Designing a nanobody against a LuxR-type helix-turn-helix domain

The target is an HTH luxR-type domain-containing protein from Alphaproteobacteria, and the sequence used may be just one domain of it.

Target sequence: MTAQFALDESAGLKGQGNSVAGCARWPINLYDVMTPRQLEIMLLLCEGMVNKQIAYELDVSIATIKVHIRNAITRLGAKNRTNAVAIVAANSAIFRNAAG

The site centers on a helical stretch from P36 to E47, with Y31, the E57 to V60 segment, H68 and a loop around F95 nearby. The binder is a 116-residue nanobody.

Starting design: QVQLQESGGGLVQAGGSLRLSCVASGRTDGKYSTVWFRQAPGKERKFVAAILSRFTNYAESVKGRFTISRDNAKNTVHLQMNSLKPEDTAVYYCHSYFWKLDEDYWGKGTQVTVSS

Predicted starting complex, target first:
């Protein structure tokens, strides 16, 4: 988590003019932008889960999930939750290939 | 509280294999996610591999050579490292987040040295 504290003072994604732009194939390593817990929740959102389902999956409160989503949106420099999901989905192909 | 302890590092020839372990002890009930990072001397700590609740992922430089896995009965996450290269030389750290505790922990690290 040490790297995430260094990123906490930054607004948005570094080095991208259009953070959701189609040229985002290589520049964003999501582990450099947000914590593993934030990324895990964002990946579950990309799977189509709602807050209640995520809370159940991780065995935590809905309130906990909401806090992490809010923090992830801020870390990503996203406009809103929908924009945050779009950013993660565009960069997540390399993060979920284990299923084969 | 939780303690993380890495083991399995050492000196190995290029092309060889090592198996790292990250053992969690203490109050470890519930779901947790683990990420391996590595840090070479004078370099930034870099992502290696992650095992999350439903996802695994690898840095491109280790994909196909490293495999992350979990043994829930032992509260242990393993990193199997095959086809090792001198550039894999680094201190390897495990970092785990425990959902019920809402806390994260770092291990102290284990040295991996790959000779050519």
């Amino acid at each position: 988590m040490t790297a995430q504290f260094a990123l906490d003072e930054s607004a948005g994604l570094k080095g991208q003019g259009n953070s959701v732009a189609g040229c985002a194939r290589w520049p964003i390593n999501l582990y450099d932008v947000m914590t593993p817990r934030q990324l895990e929740i964002m990946l579950l959102l990309c799977e189509g889960m709602v807050n209640k389902q995520i809370a159940y999956e991780l065995d935590v409160s809905i309130a906990t999930i909401k806090v992490h989503i809010r923090n992830a949106i801020t870390r990503l420099g996203a406009k809103n939750r929908t924009n945050a999901v779009a950013i993660v989905a565009a960069n997540s192909a390399i993060f979920r290939n284990a299923a084969g | 509280q939780v303690q993380l302890q890495e083991s399995g590092g050492g000196l190995v020839q290029a092309g060889g294999s090592l198996r790292l372990s990250c053992v969690a002890s203490g109050r470890t009930d519930g779901k947790y996610s683990t990420v391996w990072f590595r840090q070479a001397p004078g370099k930034e700590r870099k992502f290696v591999a992650a095992i999350l609740s439903r996802f695994t992922n690898y840095a491109e430089s280790v994909k196909g050579r490293f495999t992350i896995s979990r043994d829930n009965a032992k509260n242990t996450v393993h990193l199997q490292m095959n086809s090792l290269k001198p550039e894999d030389t680094a201190v390897y750290y495990c970092h785990s987040y425990f959902w019920k505790l809402d806390e994260d922990y770092w291990g102290k690290g284990t040295q991996v040295t790959v000779s050519s």

Structures and outcomes here are all computed, with each effect reflecting how a predictive model rates the interface, not a measurement. Each round modifies the incumbent, the best design so far, and is compared with it. Substitutions are always in the nanobody, and numbering is sequential along each chain rather than following an antibody scheme.

Round 1. What do T28→I, S53→A and Y97→H do together? T28 has no stable partner, S53 in CDR2 hydrogen-bonds to target E40, and Y97 in CDR3 rests on target R37 and hydrogen-bonds to H68.

Prediction: The trio is helpful and becomes the incumbent. The nanobody repositions, with H97 lying against target P36 and R37 and hydrogen-bonding to E40. A53 keeps a backbone bond to E40, while I28 stays uninvolved. Histidine's new bond may explain the gain, but no substitution is isolated.

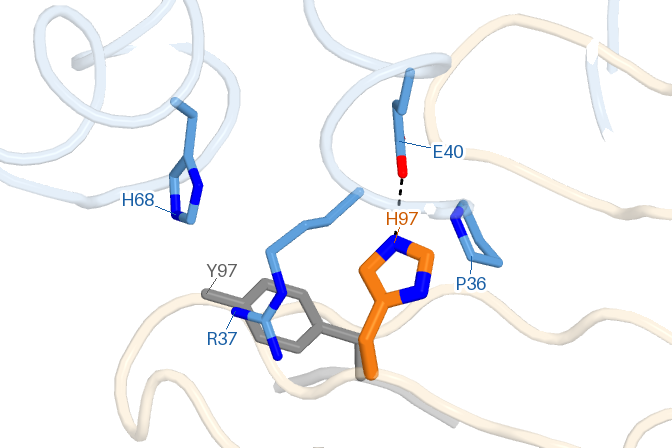
Y97→H near target P36, R37, E40 and H68, with the old side chain gray, the new one orange and target residues blue. In every panel, a dashed line is a polar contact in that particular model; the description keeps to bonds found in a majority of the models.

Round 2. How does W99→I fare? This CDR3 tryptophan lies against target R37, E40, I41, L58 and V60, and hydrogen-bonds to E40.

Prediction: It ranks far lower. I99 reaches only target L58, and the binder shifts, losing H97's bond to E40. Isoleucine probably cannot replace a broad ring that covers hydrophobic surface while donating a hydrogen bond.

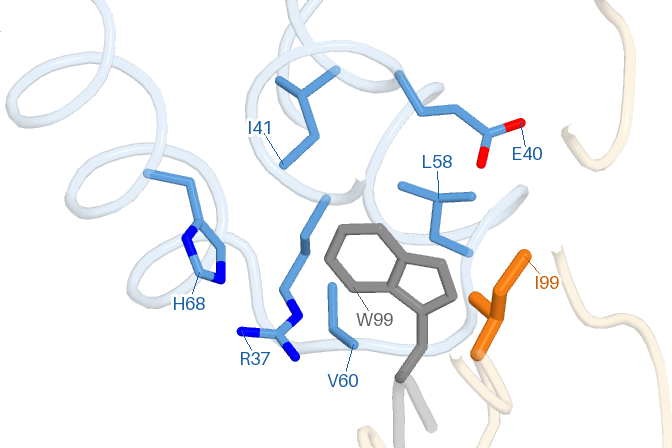
W99→I with target R37, E40, I41, L58 and V60.

Round 3. What about S33→Y in CDR1, where the serine hydrogen-bonds to target E40?

Prediction: The effect is strongly negative. Y33 meets target P36 and R37, bonding to the R37 backbone, but gives up E40. Binder H95 and H97 both lose P36, suggesting that the ring crowds out its neighbors.

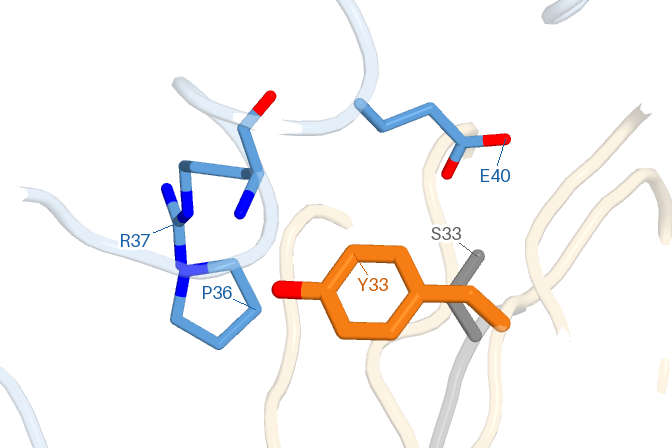
S33→Y with target P36, R37 and E40.

Round 4. What follows from I51→F, F55→Y and N57→S in CDR2? I51 has no lasting contact, F55 sits against target L43, L44 and E47, and N57 touches and hydrogen-bonds to target Y31.

Prediction: The ranking is about level, and the incumbent stays. In an altered pose, Y55 hydrogen-bonds to target E47 but leaves L44, S57 moves to I94 and F95, and F51 touches nothing consistently. Gains and losses may cancel.

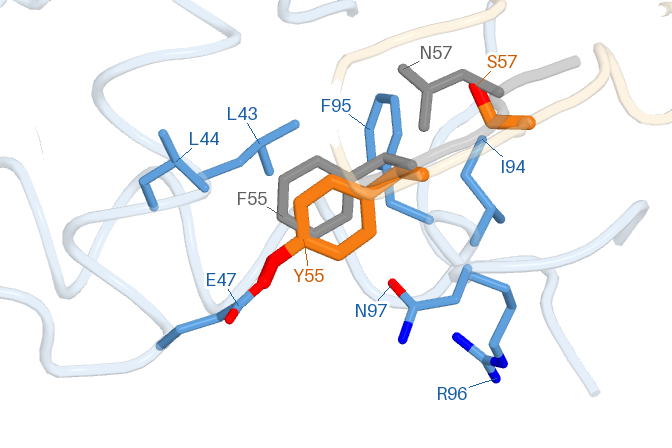
F55→Y and N57→S with target L43, L44, E47, I94 and F95.

Round 5. Where do N57→Y, H97→F and K100→R lead? N57 bonds to target Y31, H97 bonds to E40, and K100 in CDR3 only grazes D59 and V60.

Prediction: The set is harmful. Y57 reaches target L43, S92 and F95, and R100 forms a salt bridge with D59, but the binder moves and F97 cannot hydrogen-bond to E40. That lost bond or the bulk at 57 could be responsible.

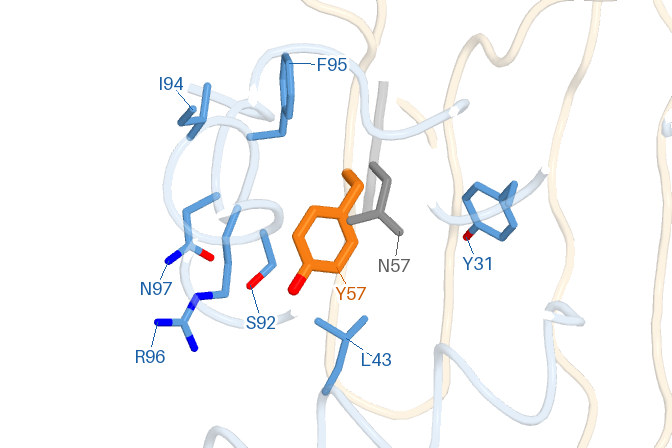
N57→Y with target Y31, L43, S92 and F95.

Round 6. How does R54→H play out? This CDR2 arginine leans on target L44 and forms salt bridges with E47 and E57.

Prediction: Predicted affinity decreases sharply. H54 keeps target L44 and hydrogen-bonds to E57, but both salt bridges disappear. A shorter, mostly neutral side chain is probably a poor match for this acidic patch.

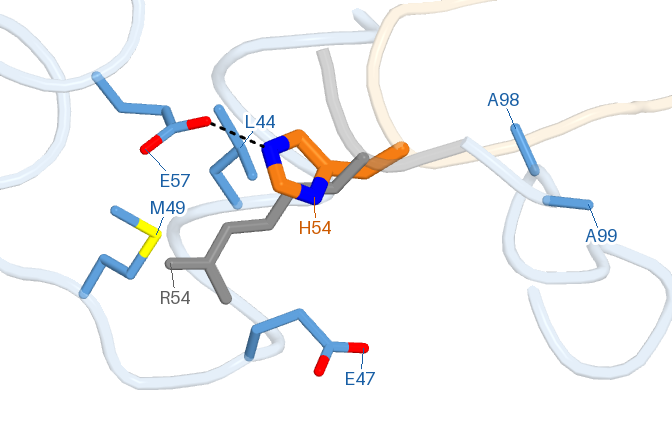
R54→H with target L44, E47 and E57.

Round 7. What happens with W99→L, replacing the ring that spans target R37, E40, I41, L58 and V60?

Prediction: This is very harmful. Like isoleucine, leucine retains only target L58, and binder H97 again loses its bond to E40. Hydrophobicity alone appears insufficient here.

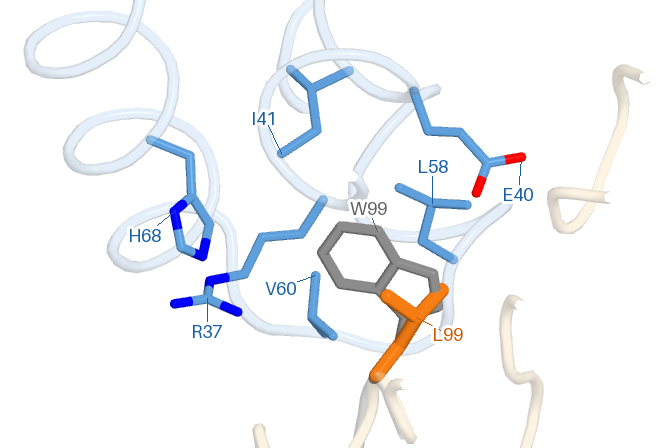
W99→L with target R37, E40, I41, L58 and V60.

Round 8. What comes of S33→P, R54→T and F55→Y? S33 bonds to target E40, R54 pairs with E47 and E57, and F55 covers L43, L44 and E47.

Prediction: The design ranks far lower. It has no reliably modelled placement, so new contacts cannot be read. Removing both the serine hydroxyl and the arginine charge is a plausible cause.

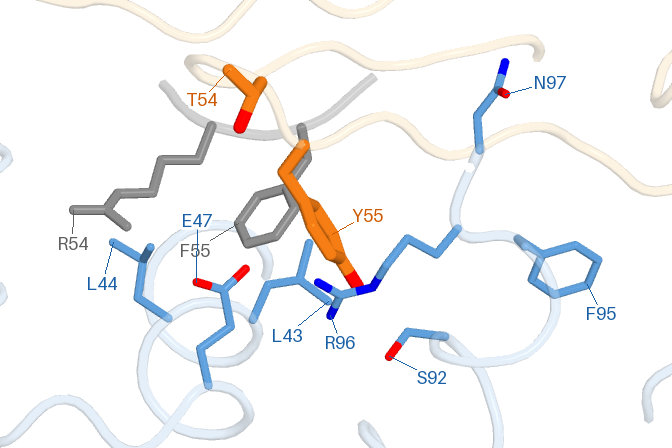
F55→Y and R54→T with target L43, L44, E47 and F95.

Round 9. What does N57→A do, given the asparagine's contact and hydrogen bond with target Y31?

Prediction: Predicted affinity increases, and this becomes the incumbent. A57 nestles against target I94 and F95. As the nanobody resettles, its framework F37 gains target Y31, its F47 gains I94 and its L52 gains F95. A small side chain seems to let these hydrophobic surfaces close together, outweighing the lost bond.

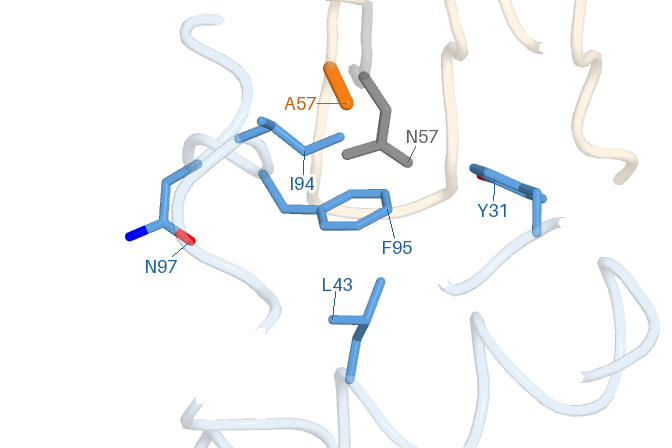
N57→A with target Y31, I94 and F95.

Round 10. How do V35→A, R54→S and T56→V fare? V35 in CDR1 touches target Y31. R54 now contacts L44 and M49, pairs with E57 and bonds backbone to backbone with A98, as T56 does with R96.

Prediction: The effect is large and negative. Both backbone bonds survive, but S54 loses the arginine's side-chain contacts and A35 scarcely reaches target Y31. Round 6 makes position 54 the likeliest culprit.

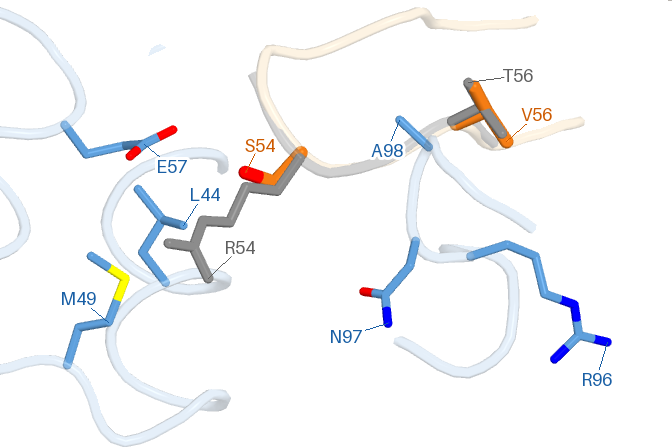
R54→S and T56→V with target L44, M49, E57, R96 and A98.

Round 11. Does E103→Y matter, at a CDR3 position that just brushes target R37?

Prediction: It is harmless but no advance, so it is dropped. Y103 and binder F98 bond to target R37 through their backbones, which suggests the side chain at 103 adds little.

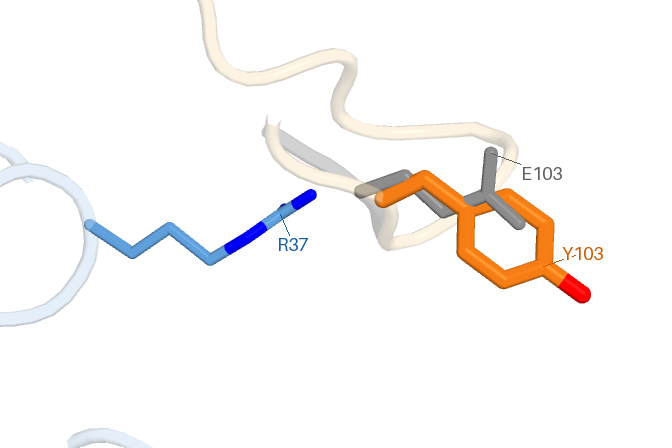
E103→Y with target R37.

Round 12. What about L52→W, Y58→I and K100→Y? L52 in CDR2 rests on target E40 and F95, Y58 skims I94, and K100 now forms a salt bridge with D59.

Prediction: The combination is very harmful. W52 contacts target L39, E40 and L43, while I58 and Y100 find no stable partner. Binder F47 and A57 both lose target I94. The larger ring may pry this region open, though the missing salt bridge could also count.

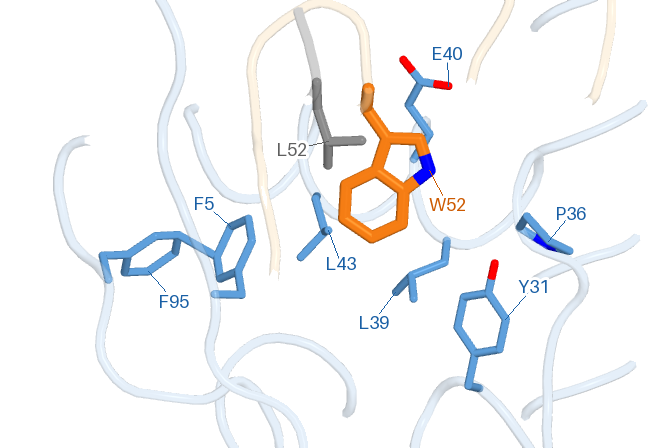
L52→W with target L39, E40, L43 and F95.

Round 13. Where do A53→S, A57→F and E103→R take the design? A53 has a backbone bond to target E40, A57 sits against I94 and F95, and E103 is at the fringe of R37.

Prediction: It ranks much lower. S53 keeps its bond and R103 has no lasting contact. F57 reaches target Y31, L39, L43 and F95, but the binder moves, pulling its F37 off Y31 and its F47 off I94. The ring may act as a wedge, undoing the fit from round 9.

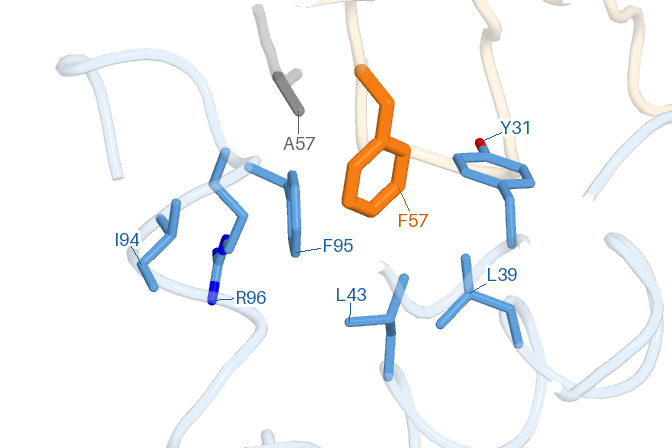
A57→F with target Y31, L39, L43, I94 and F95.

Round 14. What is the effect of F55→W? The phenylalanine currently lies across target L43, L44, E47, F95 and R96.

Prediction: The effect is positive, giving a new incumbent. W55 has the same partners, so its larger ring presumably covers them more fully. Binder V35 and F37 also pick up target P36, although W99 loses its hydrogen bond to E40.

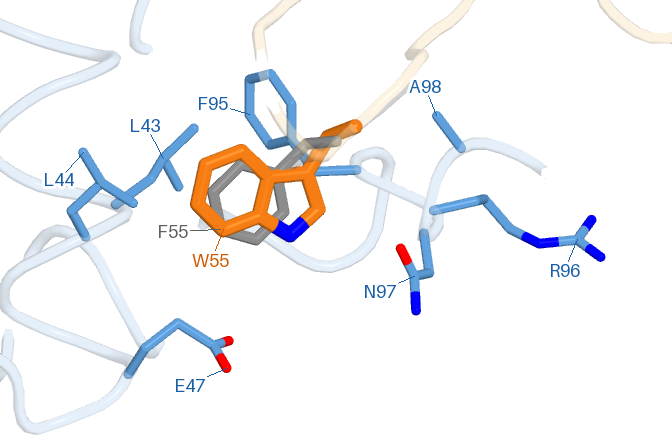
F55→W with target L43, L44, E47, F95 and R96.

Round 15. How do W55→F, A57→L and K100→R compare? W55 spans the target patch from L43 to R96, A57 meets I94 and F95, and K100 touches and pairs with D59.

Prediction: Predicted affinity decreases. R100 keeps the salt bridge, but F55 lacks target F95, and L57 exchanges I94 for L43 and R96 in a displaced pose. Reversing round 14 and enlarging position 57 may both contribute.

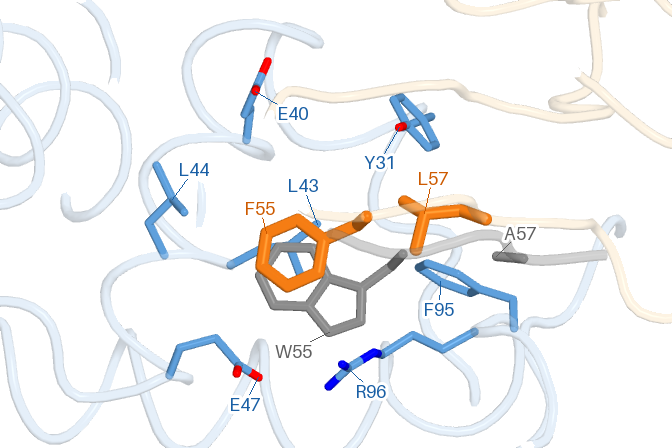
W55→F and A57→L with target L43, L44, E47, F95 and R96.

Round 16. What does Y58→H do, where the CDR2 tyrosine has only a glancing contact with target I94?

Prediction: The ranking is essentially unchanged, and the incumbent stands. H58 is equally peripheral, which probably explains the indifference.

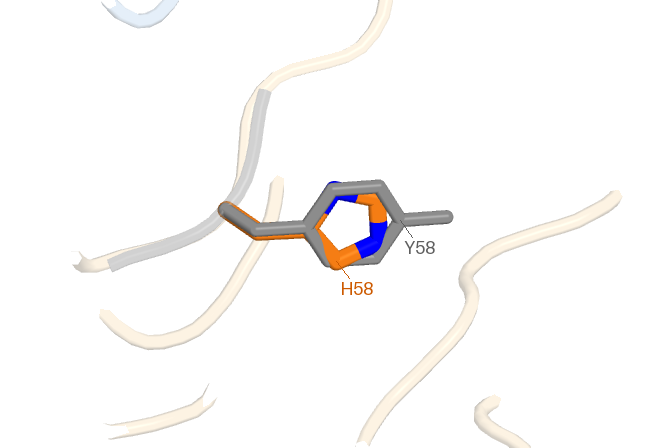
Y58→H, with no target residue near enough to be drawn.

Round 17. How does W55→L fare against the tryptophan's partners, target L43, L44, E47, F95 and R96?

Prediction: It is harmful. L55 keeps target L43, F95 and R96 but misses L44 and E47, and new salt bridges from binder K31 and R54 do not compensate. The patch appears to reward a wide ring.

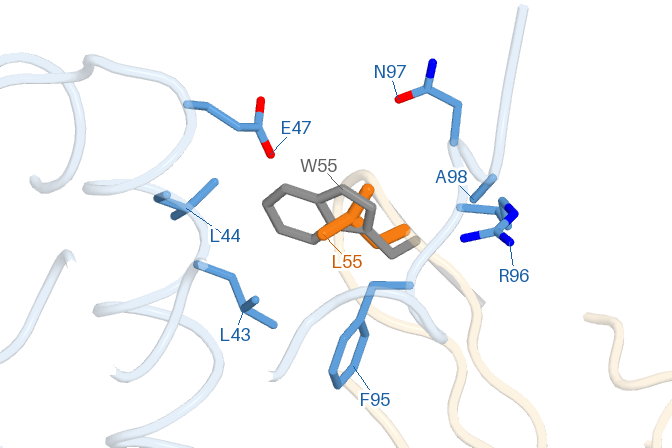
W55→L with target L43, L44, E47, F95 and R96.

Round 18. What happens with D102→T? This CDR3 aspartate forms a salt bridge with target R37 and a hydrogen bond with H68.

Prediction: The change is neutral and is not kept. T102 loses both interactions, but the backbones of binder F98 and L101 now bond to target R37, perhaps making up the difference.

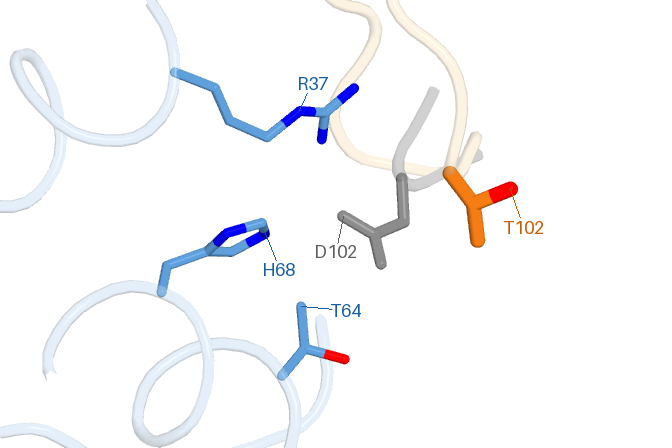
D102→T with target R37, T64 and H68.

Round 19. What do A57→F, K100→R and D104→T do together? A57 contacts target I94 and F95, while K100 and D104 form salt bridges with D59 and R37, respectively.

Prediction: The effect is strongly negative. R100 holds its bridge, T104 hardly reaches target R37, and F57 lies against L43, F95 and R96. The binder shifts, its F47 losing target I94 and its L52 losing F95. Bulk at 57 is again a suspect, alongside the lost charge at 104.

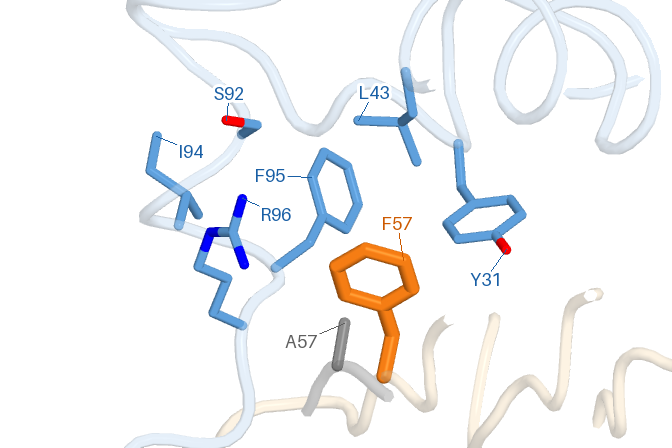
A57→F with target L43, I94, F95 and R96.

The best design is the round 14 incumbent, carrying T28→I, S53→A, F55→W, N57→A and Y97→H. It ranks far higher than the start and has a confidently predicted interface.

Final design: QVQLQESGGGLVQAGGSLRLSCVASGRIDGKYSTVWFRQAPGKERKFVAAILARWTAYAESVKGRFTISRDNAKNTVHLQMNSLKPEDTAVYYCHSHFWKLDEDYWGKGTQVTVSS

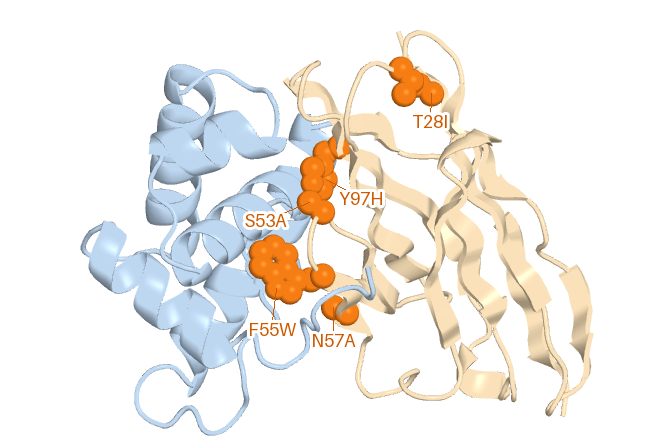
The whole final complex, with the target pale blue, the binder pale orange and side chains that differ from the start as orange spheres.

For this target, the predictions favor two large rings on the binder: tryptophan at 99 over target R37, E40, I41 and L58, and tryptophan at 55 over L43, L44, E47, F95 and R96. They favor arginine at 54 beside target E57, and alanine at 57, which appears to let the nanobody settle against Y31, I94 and F95. Target E40 is best served by hydrogen bonds from serine at 33, the backbone at 53 and probably histidine at 97, though that histidine is never tested alone.

Binder K100 and D104 complement target D59 and R37, but their separate worth is unresolved, while positions 58, 102 and 103 tolerate the single substitutions tried. The predictions argue against aliphatic replacements for either tryptophan, removing the charge at 54 and placing a large ring at 33. Bulk at 52 or 57 also looks unfavorable, although that evidence comes only from combined substitutions.